Mutational analysis of a minibinder against the CopZ zinc binding domain-containing protein

The target was the bacterial CopZ zinc binding domain-containing protein.

Target sequence: MSQFKTCPACGKIWLLRENFLKDAELSLVGYNVNFKQLELGLFLFNHTCGTTLAIPAGQFFDMYRGTIPAERMTDTPYCERHCKFQEDLSRCPVPCECAFVREIIQIIRNYPRGQRDLAPQG

Starting minibinder sequence: SPEEELQRIIEDGFSPNKKTLDLAEKVIAERIKETDDPEVRKALEEARELLRSKPTQAQVARFIQLLNYAGILEGDGGGMFFFKPEQ

Predicted structure:
Amino acid sequence: MSQFKTCPACGKIWLLRENFLKDAELSLVGYNVNFKQLELGLFLFNHTCGTTLAIPAGQFFDMYRGTIPAERMTDTPYCERHCKFQEDLSRCPVPCECAFVREIIQIIRNYPRGQRDLAPQG
Amino acid sequence: SPEEELQRIIEDGFSPNKKTLDLAEKVIAERIKETDDPEVRKALEEARELLRSKPTQAQVARFIQLLNYAGILEGDGGGMFFFKPEQ
């Protein structure tokens, strides 16, 4: 039985990707692009235990269902340079081969999570 | 190798404990000796300063970005990343 992720510091186990994505203890804080192999780029998640967990972006590629342009627009005048800044989690509106990863970032950022921090006091 | 071990730690989960910070400093020091690129050297020196100040969790993503920019991690990180500076 393989787990999706185990935290090496606190030992918490996320058996399934959905468990990881739904966990309010995690927040997506960065995306480190691998321009040679997009699937090897890293999504960085901070866990409340103090550890920063990395997941290869390719583990989420099946979440995207649209088209992927064949052309890489990096370093052209039309590129908005979102991939140049690891803290930039914005959509890329340019028809670039890389843009679909930023759509996946939106899916992850907007994934329904538990809201224990917002529970009523009463 | 030390670089491979550091890469595995980053891919698994980075906690700024003494063992991990000592390993990272060793890796960075070696790369500083080897690089001829002043922008890569600047990134490595910033990463070393973060290690020596014992980075907070908020700074770990920046630290990982600096290592990726310097080419320590697998992939095409060198020269392709920019930080949103306070310029």

All structures and effects on binding described here were computed, and would have to be confirmed by experiment.

In the first trial, the loop mutation Met80→Pro was predicted to be beneficial. Methionine had rested against target Phe35, whereas proline made no lasting contact, so the contacts did not explain the gain. Proline restricts the backbone and may have steadied this glycine-rich loop. The variant became the parent, the design on which further mutations were made.

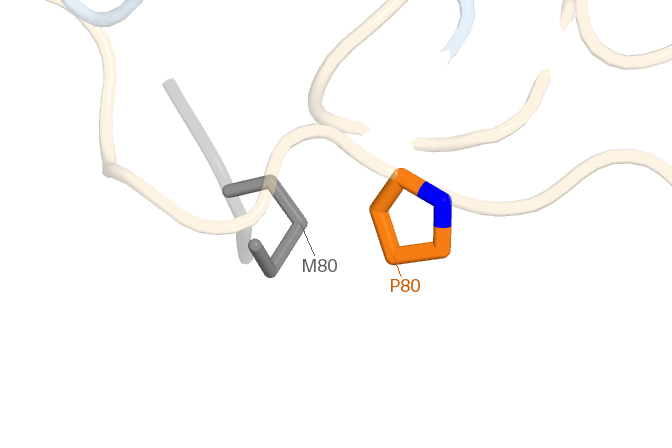
Met80→Pro, with the old binder laid onto the new pose; close-ups show the old side chain in gray, the new one in orange and target residues in blue, though none is near enough here. Dashes in these pictures mark polar contacts in a single prediction; the text follows the consensus of the predictions, so the two can differ.

The second trial combined Phe14→Ile, Asn68→Glu and Gly77→Asp, and the variant was far inferior by the score. In the parent, loop residue Phe14 had formed a main-chain hydrogen bond with the backbone of target Thr52, Asn68 in helix 4 had bonded to the backbone of target Val33, and loop residue Gly77 had no regular partner. The variant could not be placed reliably on the target. Branching at position 14 or the added negative charges might have been responsible, but their effects could not be separated.

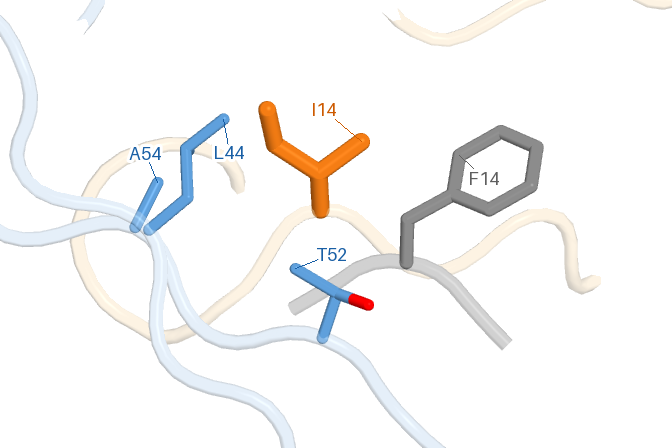
Phe14→Ile with target Leu44, Thr52 and Ala54.

Ala58→Pro, in helix 4, was predicted to be deleterious. Both residues only grazed target Asn46, which suggested a cause within the binder. Proline lacks an amide hydrogen and may have distorted the helix beside Gln57, a residue in close contact with the target.

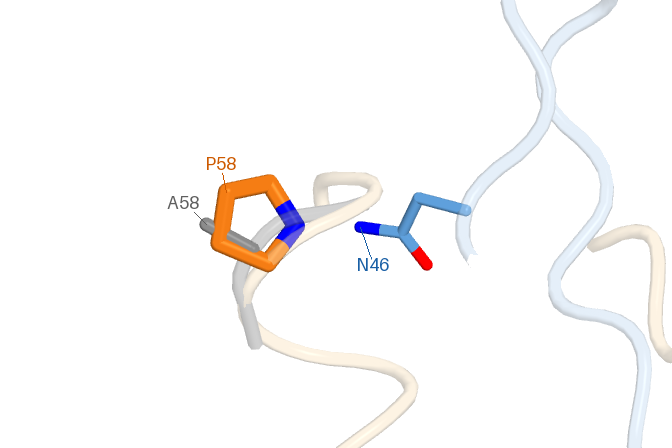
Ala58→Pro with target Asn46.

Glu11→Tyr, in helix 1, was predicted to be neutral. Glutamate had made only marginal contact with target Lys5 and Ala54. Tyrosine lay against target Leu42 and formed a backbone hydrogen bond to Lys5, but neighbouring binder Asp12 lost its contact with target Pro8. The gains and the loss may have cancelled, and the mutation was not kept.

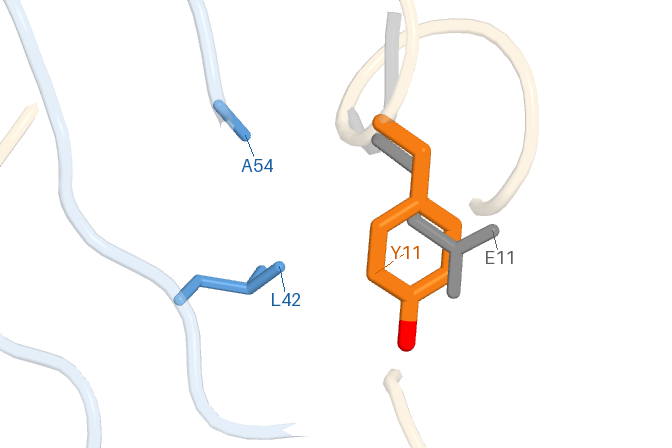
Glu11→Tyr with target Leu42 and Ala54.

With Gln57→His, in helix 4, the design was predicted to bind worse. Glutamine had fitted against target Asn46 and Gly50 while hydrogen bonding to the backbone at both His47 and Thr51. Histidine kept the packing and the Thr51 bond, and added bonds to Asn46 and packing against Thr51, but it lost the His47 bond. Its rigid ring apparently could not bridge the two backbone sites as the flexible amide had.

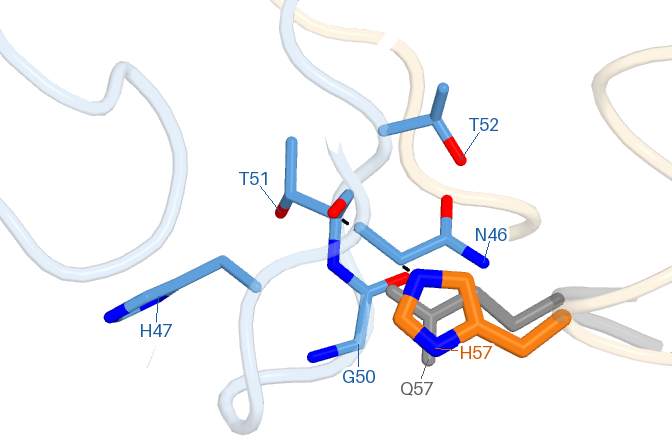
Gln57→His with target Asn46, His47, Gly50, Thr51 and Thr52.

Gln57→Met was also inferior to the parent by the score. Methionine still lay against target Asn46 and Gly50 and gained a backbone hydrogen bond to Asn46, but its nonpolar side chain made neither of the bonds to His47 and Thr51. Together, the two substitutions suggested that filling this site was not enough, and that the placement of glutamine's hydrogen bonds mattered.

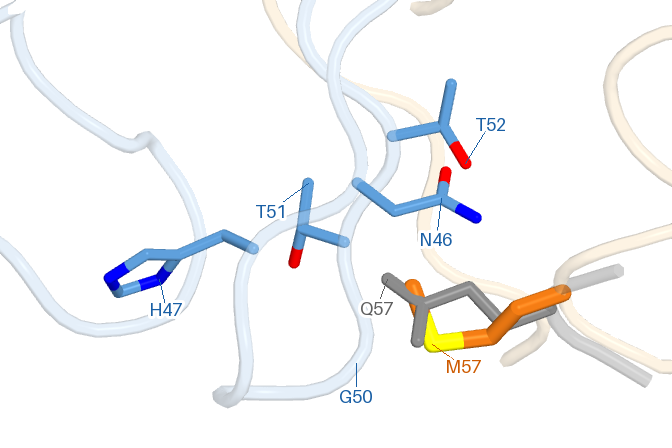
Gln57→Met with target Asn46, His47, Gly50, Thr51 and Thr52.

The loop mutation Gly13→Trp was predicted to be strongly deleterious. Glycine had sat just within reach of target Pro8, Thr51, Thr52 and Leu53, and with tryptophan no dependable binding mode emerged. There was probably no room for an indole ring where the chains drew together for the backbone bond between binder Phe14 and target Thr52.

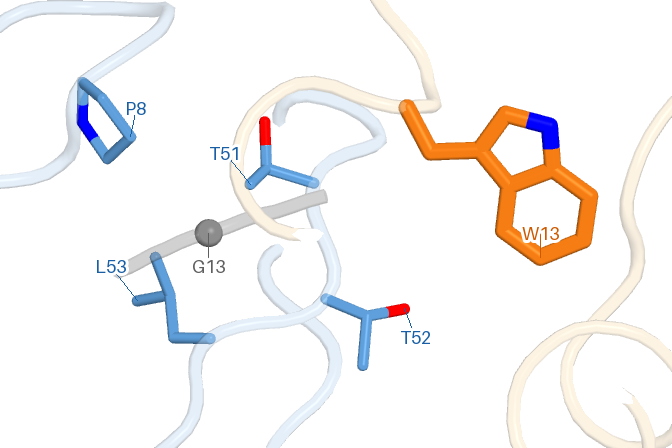
Gly13→Trp, laid onto the parent's pose, with target Pro8, Thr51, Thr52 and Leu53.

A variant carrying Ile10→Glu, Gln65→Asp and Phe81→Val was predicted to bind far worse. Ile10 in helix 1 and Phe81 in the C-terminal loop had only brushed target Ala54 and Phe35, respectively. Gln65 in helix 4 had leaned on target Gln86 and bonded to the target backbone at Lys84 and Gln86. The variant's position on the target was uncertain. Aspartate is shorter and cannot donate hydrogen bonds as glutamine does, but either of the other mutations could also have disturbed the binder's fold.

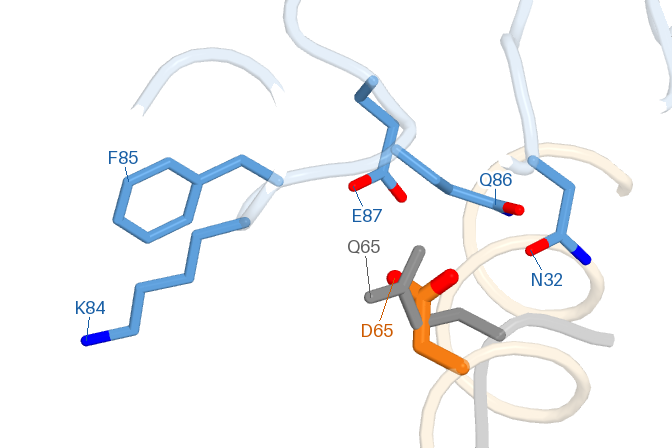
Gln65→Asp, laid onto the parent's pose, with target Asn32, Lys84, Phe85, Gln86 and Glu87.

Pro80→Ala was markedly inferior by the score. Alanine made a glancing contact with target Lys84, where proline had no persistent partner, and this did not account for the decline. Since proline had now outperformed both methionine and alanine, its constraint on the loop seemed the likeliest advantage.

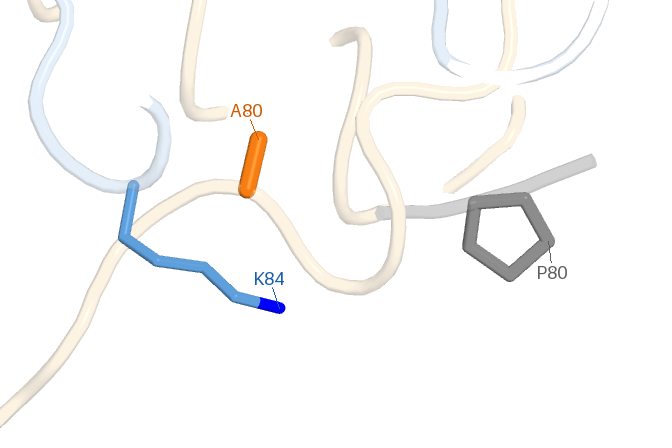
Pro80→Ala with target Lys84, the old binder laid onto the new pose.

Ser15→Asp, in the loop after helix 1, was predicted to be deleterious. Serine had hydrogen bonded to target Thr51, whereas aspartate merely pressed against Thr51 and Ala9. A charged group held against the target without a hydrogen bond would be expected to pay an uncompensated cost for shedding water.

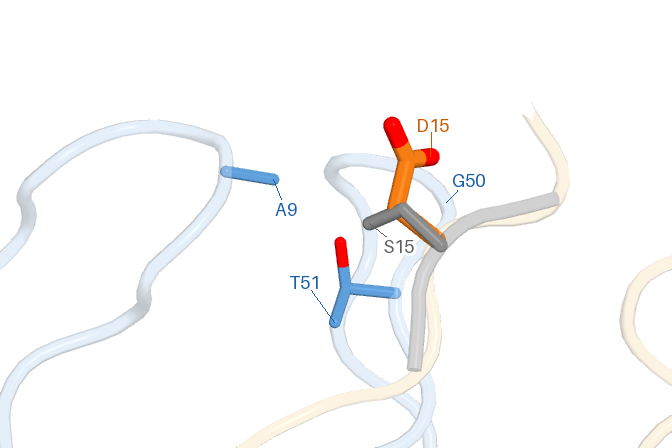
Ser15→Asp with target Ala9, Gly50 and Thr51.

Glu86→Ala, near the binder's C terminus, gave a design predicted to bind worse. The mutation removed a salt bridge with target Lys84, and binder Asn68 also lost its bond to the backbone of target Val33. The charge pair may have helped to hold the tail and adjoining interface in place.

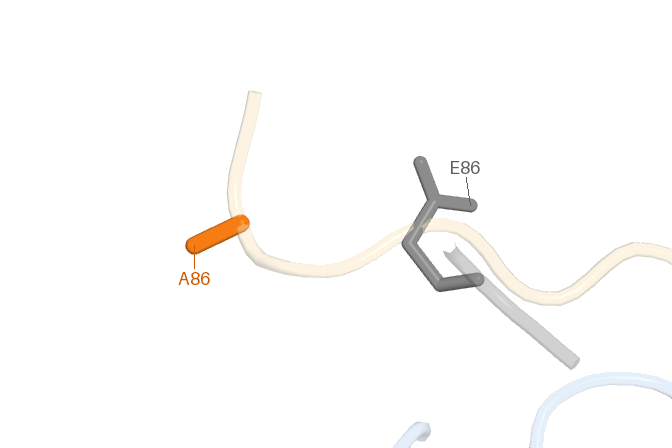
Glu86→Ala, with the old binder laid onto the new pose and no target residue close enough to draw.

Asn68→Gln was likewise inferior by the score. The longer side chain exchanged the bond to the backbone of target Val33 for bonds to target Asn32 and Gln86, and the binder shifted on the target. As the amide group was conserved, the extra reach was the probable cause. The parent therefore still carried only Met80→Pro.

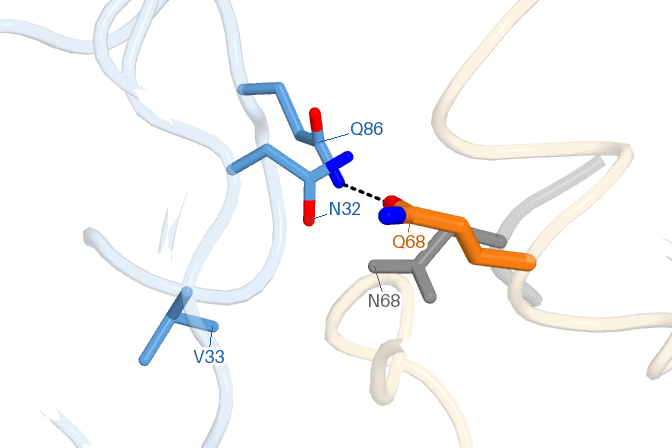
Asn68→Gln with target Asn32, Val33 and Gln86.

Pro55→Met, in the loop leading into helix 4, was superior by the score. Neither residue engaged the target consistently, so the contacts offered no explanation, although releasing the proline constraint may have let the helix settle more favorably. The mutation joined Pro80 in the new parent.

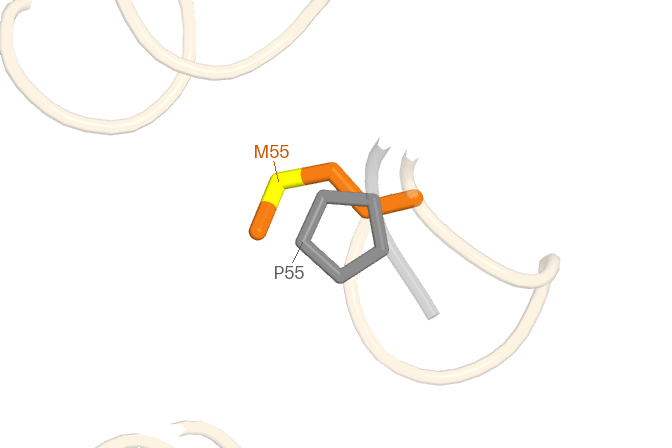
Pro55→Met, with no target residue close enough to draw.

Phe14→Trp was predicted to be highly deleterious. Phenylalanine had been joined backbone to backbone with target Thr52, whereas the variant had no well-defined placement. That bond requires no particular side chain, so the larger ring may have crowded the site or displaced the loop. The earlier isoleucine variant was consistent with a need for phenylalanine's shape, though it had carried other mutations.

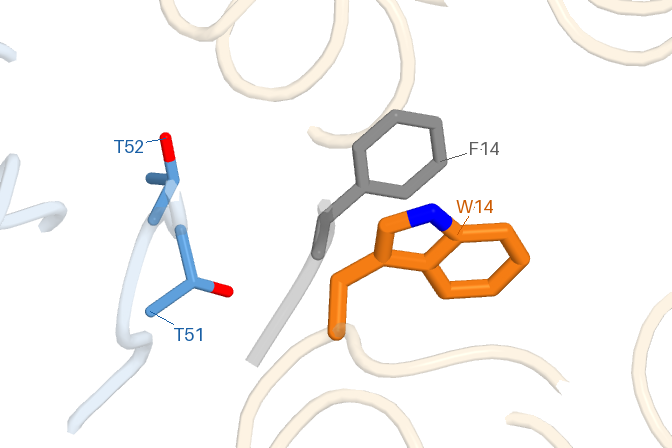
Phe14→Trp with target Thr51 and Thr52.

Gln65→Asn was equivalent to the parent by the score and was not retained. Glutamine had bonded to the backbone of target Lys84 and rested on target Gln86, while the shorter asparagine bonded to target Asn32 instead. This polar patch appeared to offer a partner for an amide of either length.

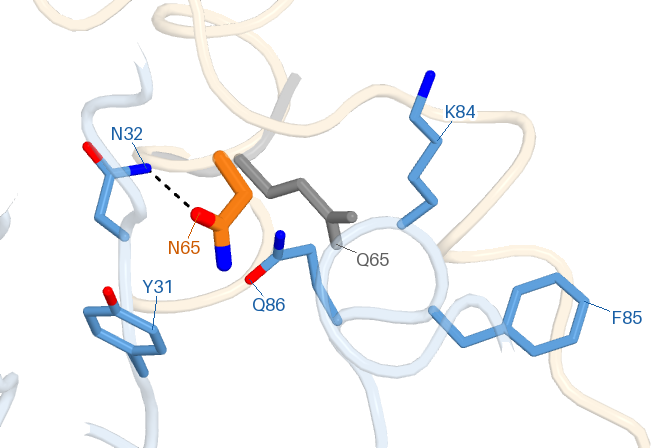
Gln65→Asn with target Tyr31, Asn32, Lys84, Phe85 and Gln86.

Glu86→Ala was then made in the Met55 parent, where it was predicted to be strongly deleterious. Here the glutamate had no stable contact with the target, yet the alanine variant could not be positioned with confidence. The salt bridge seen earlier thus could not be the whole explanation, and the charge may instead have influenced the conformation of the tail.

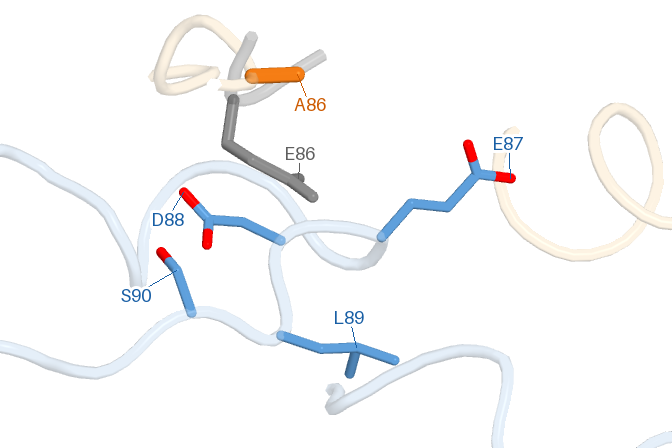
Glu86→Ala, laid onto the parent's pose, with target Glu87, Asp88, Leu89 and Ser90.

Arg31→Ala in helix 2, together with the loop mutations Thr56→Pro and Gly79→Asn, gave a design predicted to bind better. None of these positions held a contact with the target before or after, but the binder shifted. Binder Ala61 gained a backbone hydrogen bond to target Gln86, and binder Asp76 gained both packing and a backbone-to-backbone bond with target Val33. The benefit therefore seemed indirect and could not be assigned to any one mutation. All three were carried into the new parent.

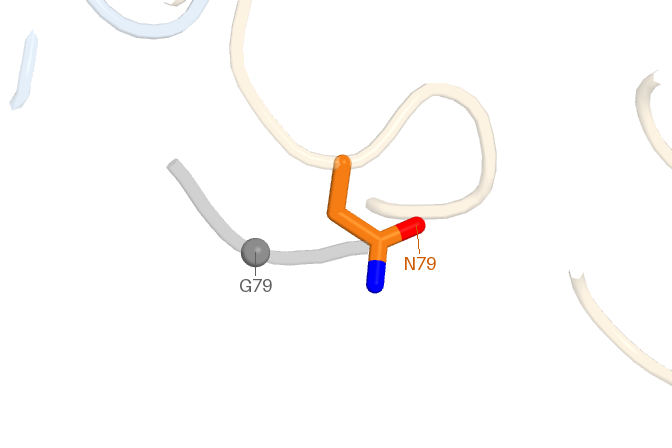
Gly79→Asn, with the old binder laid onto the new pose and no target residue close enough to draw.

The combination of Glu34→Lys in helix 2, the reversion Pro56→Thr and Ala58→Ser was far inferior by the score. Positions 34 and 56 remained without regular partners, and position 58 stayed in faint contact with target Glu87. Elsewhere, binder Asp76 lost its packing against target Val33 and its bond to the backbone of Phe35, while binder Gln65 regained a bond to the backbone of target Lys84. The loosening around Asp76 may have driven the decline, but no single mutation could be blamed.

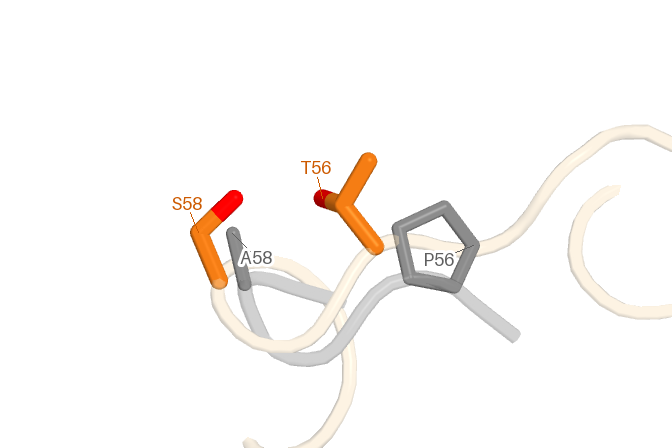
Ala58→Ser and Pro56→Thr, with no target residue close enough to draw.

Phe83→Tyr, in the C-terminal loop, was predicted to be neutral. Either ring only skimmed target Phe85. Binder Gln65 gained a bond to the backbone of target Lys84 as Ala61 lost its bond to target Gln86, apparently an even exchange, and the parent was kept.

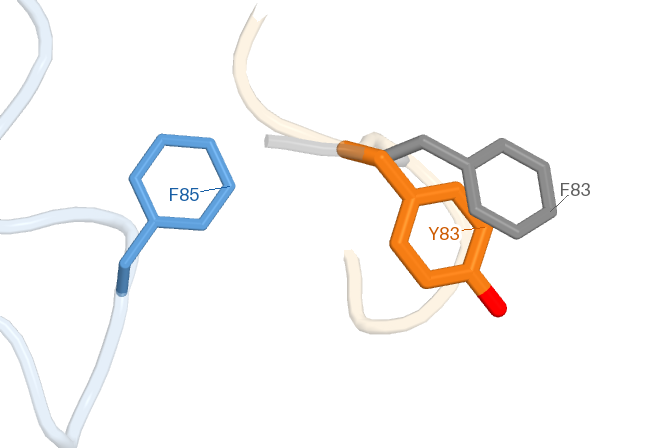
Phe83→Tyr with target Phe85.

The best design overall carried Arg31→Ala, Pro55→Met, Thr56→Pro, Gly79→Asn and Met80→Pro. It was far superior to the starting design by the score, and its interface was predicted with confidence.

Final sequence: SPEEELQRIIEDGFSPNKKTLDLAEKVIAEAIKETDDPEVRKALEEARELLRSKMPQAQVARFIQLLNYAGILEGDGGNPFFFKPEQ

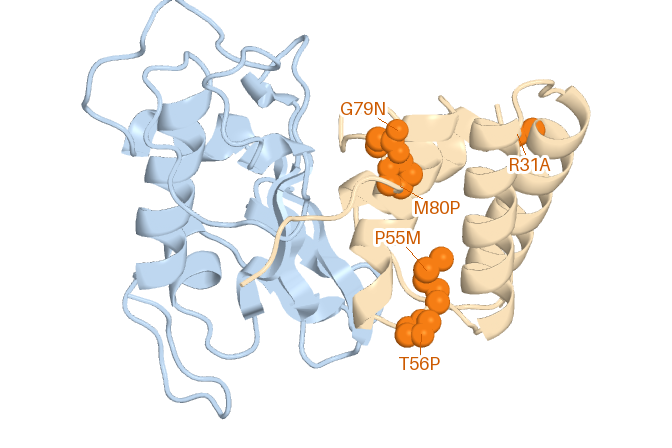
The final complex, with the target in pale blue, the binder in pale orange and the side chains that differ from the start as orange spheres.

Taken together, the predictions favored a binder that met the target's exposed backbone with well-placed hydrogen bonds. Binder Glu11 and Asp12 made backbone bonds to target Lys5, with acidic Asp12 adding a salt bridge to it and packing against Pro8, while position 11 tolerated tyrosine. The adjoining loop did best with glycine at 13, phenylalanine at 14 and serine's small hydroxyl at 15, alongside target Thr51 and Thr52. In helix 4, the preferred residues were glutamine at 57, bridging target His47 and Thr51, either amide at 65 and the shorter amide at 68. Binder Val60 and Ile64 supplied nonpolar packing against target Thr52 and Leu44, binder Asp76 engaged target Val33 and Phe35, and binder Lys84 lay on target Phe85 and paired with Asp88, although these four positions were never varied.

The predictions disfavored added bulk at 13 or 14, aspartate at 15, proline at 58, and alanine in place of Pro80 or Glu86. They favored preserving the direct contacts and adjusting residues outside them, mostly in the loop before helix 4 and in the glycine-rich C-terminal loop.